Side-chain swaps in a nanobody against a bacterial Sel1 repeat protein

The target is a bacterial Sel1 repeat family protein, possibly a single domain of it: MNETPSPRPLSQAGEEDKTRLLPPAGEERVEKFRATLVGSEPPAGASLALQTLWWEAKGDWQKAHACAQKDEGLTGSIVHAYLHRKEGDLSNARYWYNRAGRPPVEGPFEDEWAALAAELLSA

The starting nanobody, numbered sequentially rather than by an antibody scheme: EVQLVESGGGLVQPGRSLTLSCAASGSTLRIRVDGWYRQAPGKQRELVAAIAGRYGYYADSVKGRFTISRDNAKNSIYLQMNSLRPEDTALYYCARLELGENPKLYWGQGTQVTVSS

Predicted complex (target, then binder):
Amino acid sequence: MNETPSPRPLSQAGEEDKTRLLPPAGEERVEKFRATLVGSEPPAGASLALQTLWWEAKGDWQKAHACAQKDEGLTGSIVHAYLHRKEGDLSNARYWYNRAGRPPVEGPFEDEWAALAAELLSA
Amino acid sequence: EVQLVESGGGLVQPGRSLTLSCAASGSTLRIRVDGWYRQAPGKQRELVAAIAGRYGYYADSVKGRFTISRDNAKNSIYLQMNSLRPEDTALYYCARLELGENPKLYWGQGTQVTVSS
């Protein structure tokens, strides 16, 4: 499976990678955000939901969870669900997915992290 | 365990160029962020550049002058430093953040860059 597709010419008719047809800003934004993980602090101006993802990726679950709890909206609920899915508390994860109005997610955690980051960075 | 060994430092005159290399060995994780930090005497270590996927990101003080790259086949990370200035003088460290269940940041021993006439 190709986890890191490269930019390329337009795809064949009937098959579209929305990331490829838009400017690569979405992919670039996620990779730029990921690159900040070598630093000691989240990027200035990052939302609480983005800080949740940042701290989780750094391995500091407690700081991640504290950020998620401070975000009382839908973005707080969806990143909260992600944290509980990753720790294996699937019943609590389902509670937070329901609060976010979304179906529970399955599959690699890294894919969910990247998808959430892309969504939050585009908002 | 990941080990990182920097090389390519030295004494250069202002305005000249230098390429730093970092050879990585040990376990290979697919998702990682590599970077270069530097520390001048009496100062805190600061991020210079980082690379994730194919995208390099830079501190404002080096943007346009430094370029980070990597060669996954050689498990090597590079920092091309152009238009060097005396304020670039520092001990330069390679860093690798391996992401996953237990994320871990690895550091090299550092290579000295001195920019002086």

All the structures and binding effects here come from computation, and none has been measured.

1. Mutant V33A with L97G is predicted to be affinity-lowering. In the starting design, our first parent, Val33 in CDR1 rests against target Arg34, Ala35 and Val38, while Leu97 in CDR3 meets target Leu37. Trimming both probably removes hydrophobic cover from this helix, but the mutant has no reliable pose, and the two swaps can't be separated.

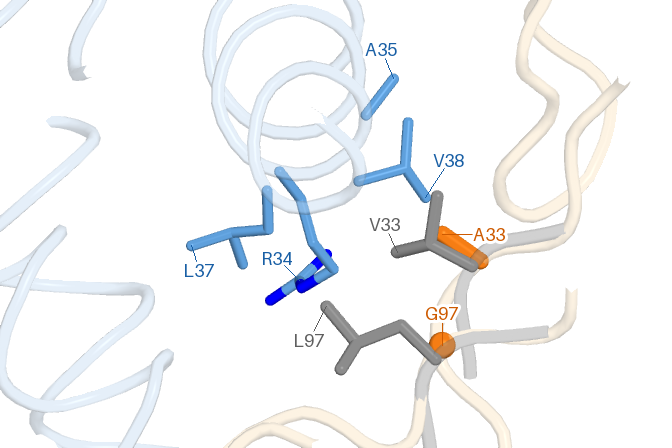
V33A and L97G overlaid on the parent's pose near target Arg34, Ala35, Leu37 and Val38, with old side chains gray, new ones orange and target residues blue. Only one of the repeated predictions is pictured each time, with dashes for its possible hydrogen bonds; the text goes by what most predictions agree on, which may be fewer bonds.

2. For V33L with P103W, the computed call on binding is unfavorable. The parent's Pro103, in CDR3, lies against target Ala57, Lys58 and Gly59. Tryptophan adds bulk and gives up proline's backbone restraint, while leucine needs more room than valine beside the target helix. Either could hurt, though the complex is too uncertain to show new contacts.

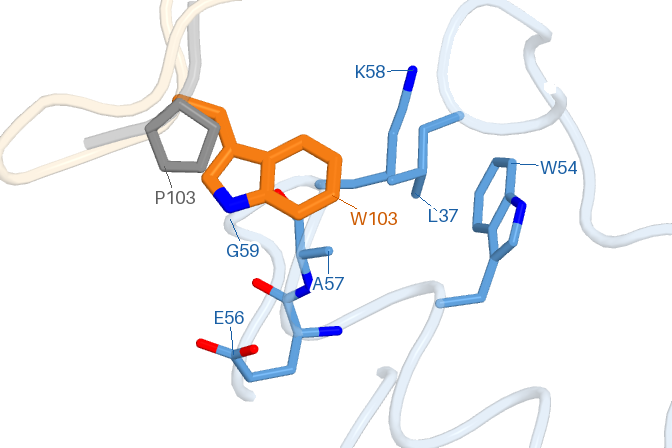
P103W overlaid on the parent's pose, near target Ala57, Lys58 and Gly59.

3. The predicted binding call for A52I is a loss. Ala52 in CDR2 sits against target Arg34 and Ala35, and as the only swap it accounts for the result. No dependable pose emerges, but my reading is that a space suited to a methyl group can't take a larger, branched side chain.

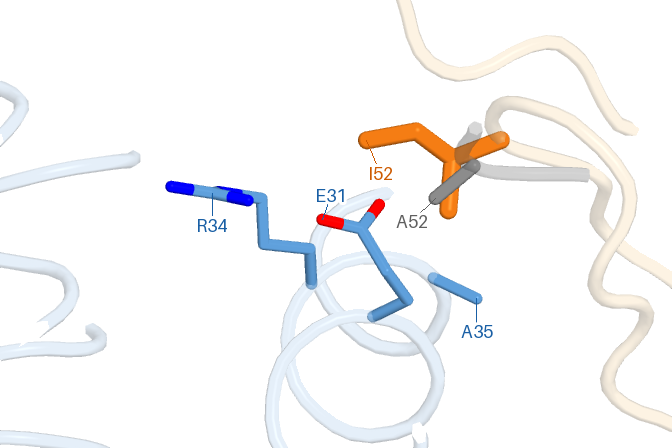
A52I beside target Glu31, Arg34 and Ala35.

4. The expected consequence of Y57N with L97R is weakened binding. The parent's Tyr57, in CDR2, only grazes target Ala35, whereas its Leu97 makes a nonpolar contact with target Leu37. Putting a charge against leucine is plausibly costly, although without a trustworthy pose I can't rule out the lost aromatic ring.

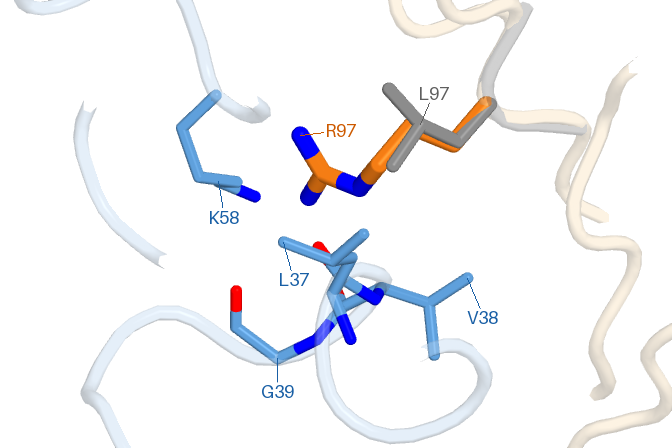
L97R overlaid on the parent's pose, near target Leu37, Val38, Gly39 and Lys58.

5. Next is V33W with L105I, and the predicted verdict is a loss. Leu105 in CDR3 has no persistent target contact, so suspicion falls on fitting an indole where the binder's Val33 meets the helix. That remains an inference, since the mutant can't be placed with confidence.

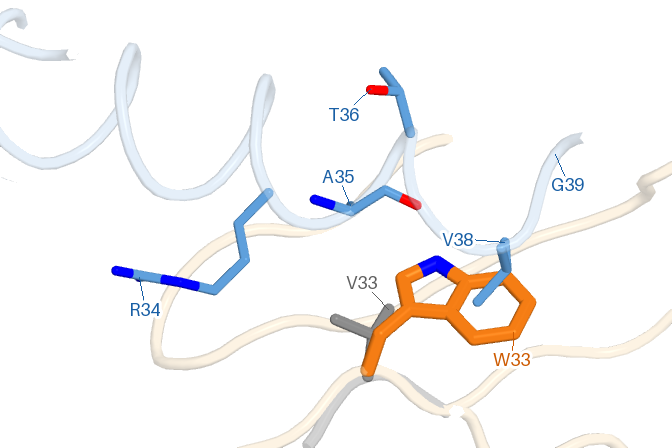
V33W overlaid on the parent's pose, near target Arg34, Ala35 and Val38.

6. Within the binder, V33M with L105W decreases the modelled affinity. Methionine is flexible but still longer than valine, and the tryptophan replaces a residue with no steady hold on the target. Again the pose is unresolved. Binder position 33 seems to prefer valine's compact shape, though each test so far includes a second swap.

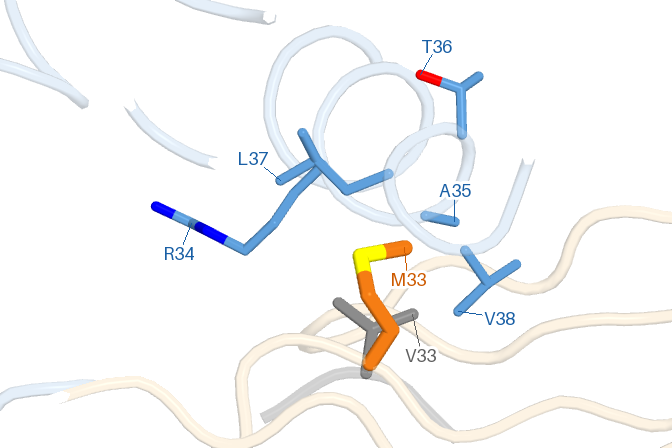
V33M overlaid on the parent's pose, along target Arg34 through Val38.

7. Mutant L99Y with P103N is predicted to lower affinity. In the parent's CDR3, Leu99 leans on target Arg34 and Leu37, and Pro103 covers target Ala57 through Gly59. Both replacements are more polar and may fit these surfaces less well, but there is no firm pose to check. The starting design is still the parent.

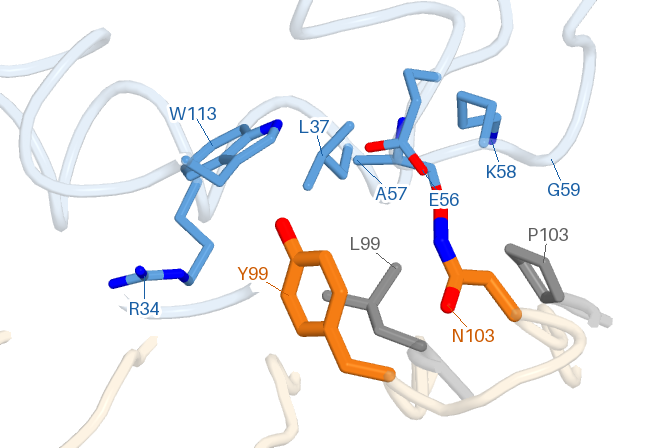
L99Y and P103N with target Arg34, Leu37, Ala57, Lys58 and Gly59.

8. For I31R with G100A, the computed call on binding is strongly favorable. Arg31 in CDR1 keeps isoleucine's contact with target Glu110 and brings a complementary charge, which may outweigh its closeness to the positive target Arg34. Ala100 in CDR3 drops glycine's faint contacts with target Lys86 and Glu110. The binder shifts, so its Leu97 gains target Val38 and its Pro103 leaves target Ala57. This mutant becomes the parent.

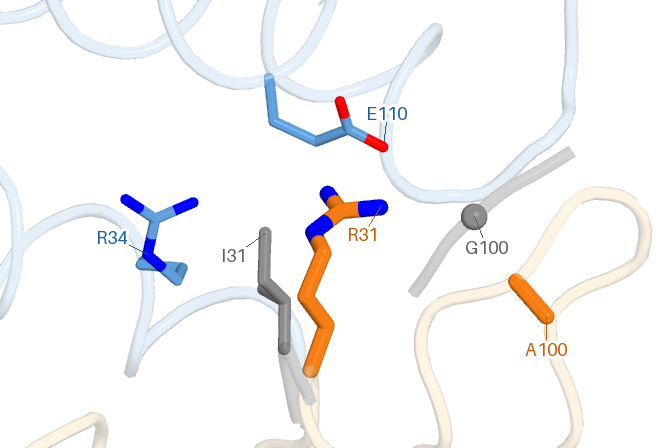
I31R and G100A with target Arg34 and Glu110.

9. The predicted binding call for the reversion A100G is essentially no change. The pose moves and the restored glycine brushes target Lys86, where alanine has no steady partner. This is a useful control, because it points to I31R as the source of the previous gain. The parent keeps Ala100.

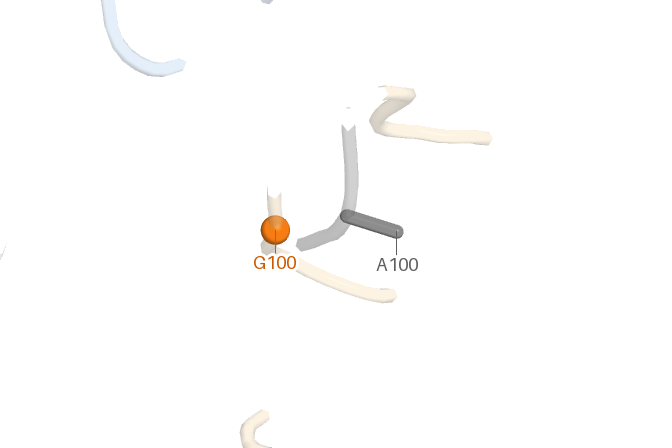
A100G, with no target residue near enough to draw.

10. The expected consequence of G53N is greatly strengthened binding. Gly53 in CDR2 hardly reaches target Glu31, but asparagine settles against it, and in the adjusted pose the binder's Tyr55 picks up target Glu27. A neutral, polar side chain plausibly fills a gap along this acidic stretch. The swap is carried forward.

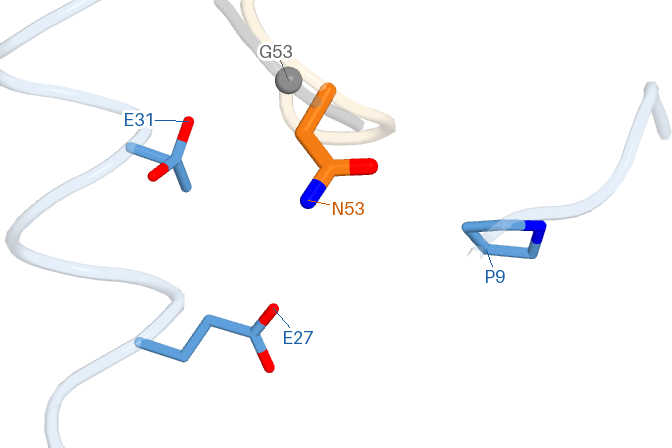
G53N with target Pro9, Glu27 and Glu31.

11. Next is V33I with Y58T, and the predicted verdict is a loss. The binder's Ile33 keeps valine's partners and adds target Leu37, while position 58 in CDR2 has no lasting contact either way. The pose shifts, and binder Arg54 forms a salt bridge with target Glu27. These added contacts don't explain the loss, and the parent stays.

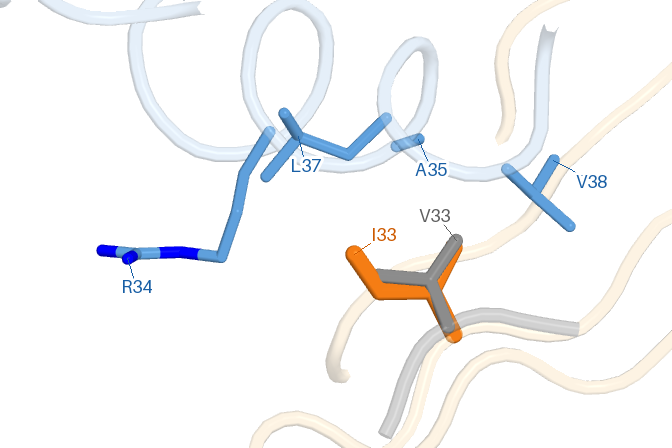
V33I against target Arg34, Ala35, Leu37 and Val38.

12. Within the binder, R32Y with R54G increases the modelled affinity. Neither position, in CDR1 and CDR2 respectively, holds a steady target contact before or after, so direct contacts offer no explanation. The pose does move, perhaps through altered loop shape or the removal of two positive charges. Both swaps enter the parent.

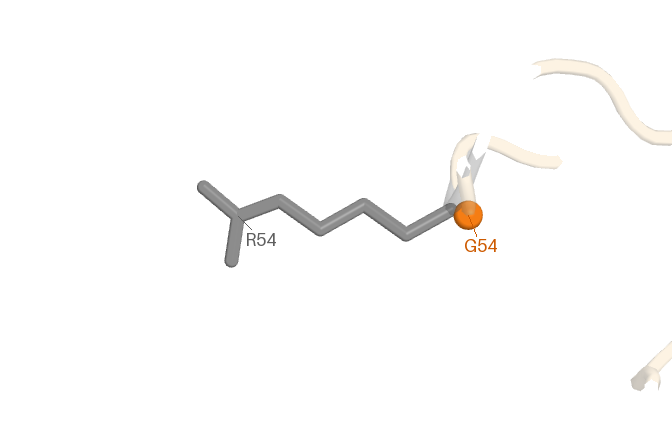
R54G, with the old binder overlaid on the new pose and no target residue near enough to draw.

13. Mutant S27I with N102I is predicted to be affinity-preserving. Ser27 in CDR1 and Asn102 in CDR3 make no consistent contact with the target, and neither do the isoleucines. The extra hydrophobic surface presumably has nothing to bury itself against. Neither swap is kept.

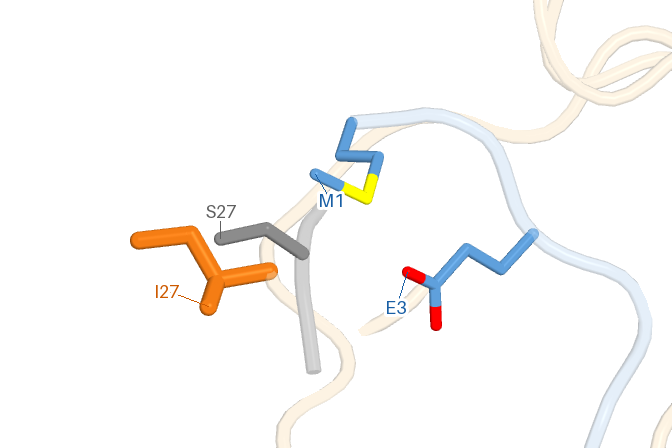
S27I with target Met1 and Glu3.

14. For V33I with A52K, the computed call on binding is strongly unfavorable. The parent's Val33 by now reaches target Leu37 as well as Arg34, Ala35 and Val38, and isoleucine meets the same residues. Binder Lys52 retains alanine's contacts with target Arg34 and Ala35, in a shifted pose. I suspect a long, positive side chain is awkward there, consistent with the size limit suggested by A52I, but V33I may contribute too.

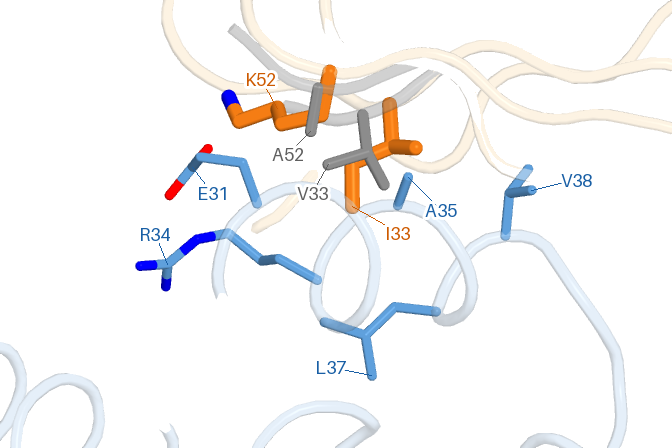
V33I and A52K with target Glu31, Arg34, Ala35, Leu37 and Val38.

15. The predicted binding call for D34H with L99E is a large loss. Binder position 34, in CDR1, only skims target Val38 either way. Binder Leu99 rests on target Arg34, and glutamate loses that contact despite its opposite charge. As the pose moves, binder Leu105 takes over from Leu97 on target Val38, and binder Arg31 draws away from target Arg34. Lost nonpolar packing along the target arginine is a likely cause, though the swaps aren't separated.

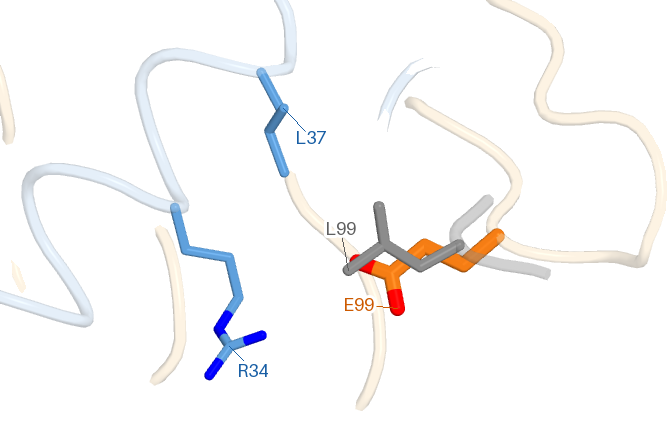
L99E with target Arg34 and Leu37.

16. The expected consequence of R31Y with R96V is weakened binding. In the current parent, Arg31 forms a salt bridge with target Glu110, and tyrosine gives that up to lie against target Leu22. Position 96 in CDR3 stays in marginal contact with target Val38. The shifted pose adds a hydrogen bond from binder Asn53 to target Glu31, apparently too little to replace the charge pair.

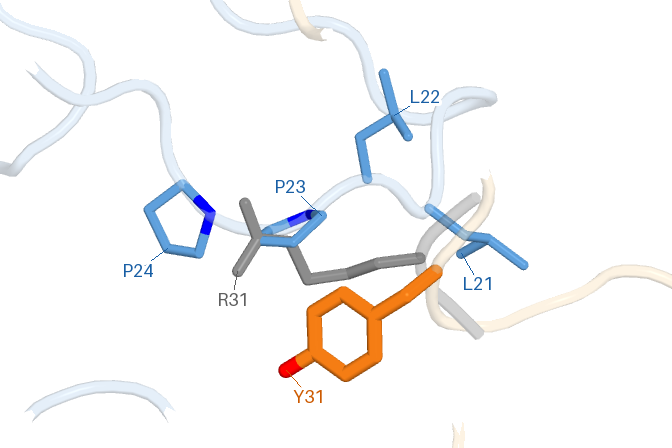
R31Y, with the old binder overlaid on the new pose, near target Leu21, Leu22, Pro23 and Pro24.

The best design overall is mutant 12, which carries I31R, R32Y, G53N, R54G and G100A. It is predicted to bind far better than the starting nanobody, and its interface is modelled with confidence.

Its sequence is: EVQLVESGGGLVQPGRSLTLSCAASGSTLRRYVDGWYRQAPGKQRELVAAIANGYGYYADSVKGRFTISRDNAKNSIYLQMNSLRPEDTALYYCARLELAENPKLYWGQGTQVTVSS

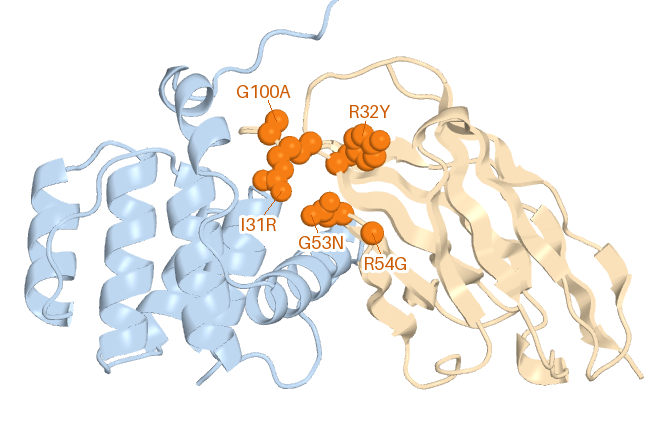
The final complex, with the target pale blue, the binder pale orange and the side chains that differ from the start as orange spheres.

So what does this target want? The predictions favor compact, nonpolar side chains over the target helix from Arg34 to Val38, with the binder's Val33, Ala50 and Ala52 flanked by its Leu97 and Leu99. Binder Pro103 covers target Lys58 and Gly59, and binder Tyr57 meets target Thr36. The framework also takes part, although no swap tests it: its Leu47 lies on target Val38 and Gly39, and its Tyr37 hydrogen-bonds to the backbone of target Val38 and Ser40.

The largest predicted gains come at the acidic residues around that core. They favor arginine at binder position 31 to pair with target Glu110, and asparagine at binder position 53 against target Glu31, with binder Tyr55 spanning target Glu27, Glu28 and Glu31. Binder Tyr32 and Gly54 are favored as a pair, for reasons the contacts leave open.

As for what to avoid in the binder, the clearest predicted warning is against enlarging Ala52. Paired swaps also argue against replacing Val33, Pro103 or Arg31, shrinking or charging Leu97, and making Leu99 more polar.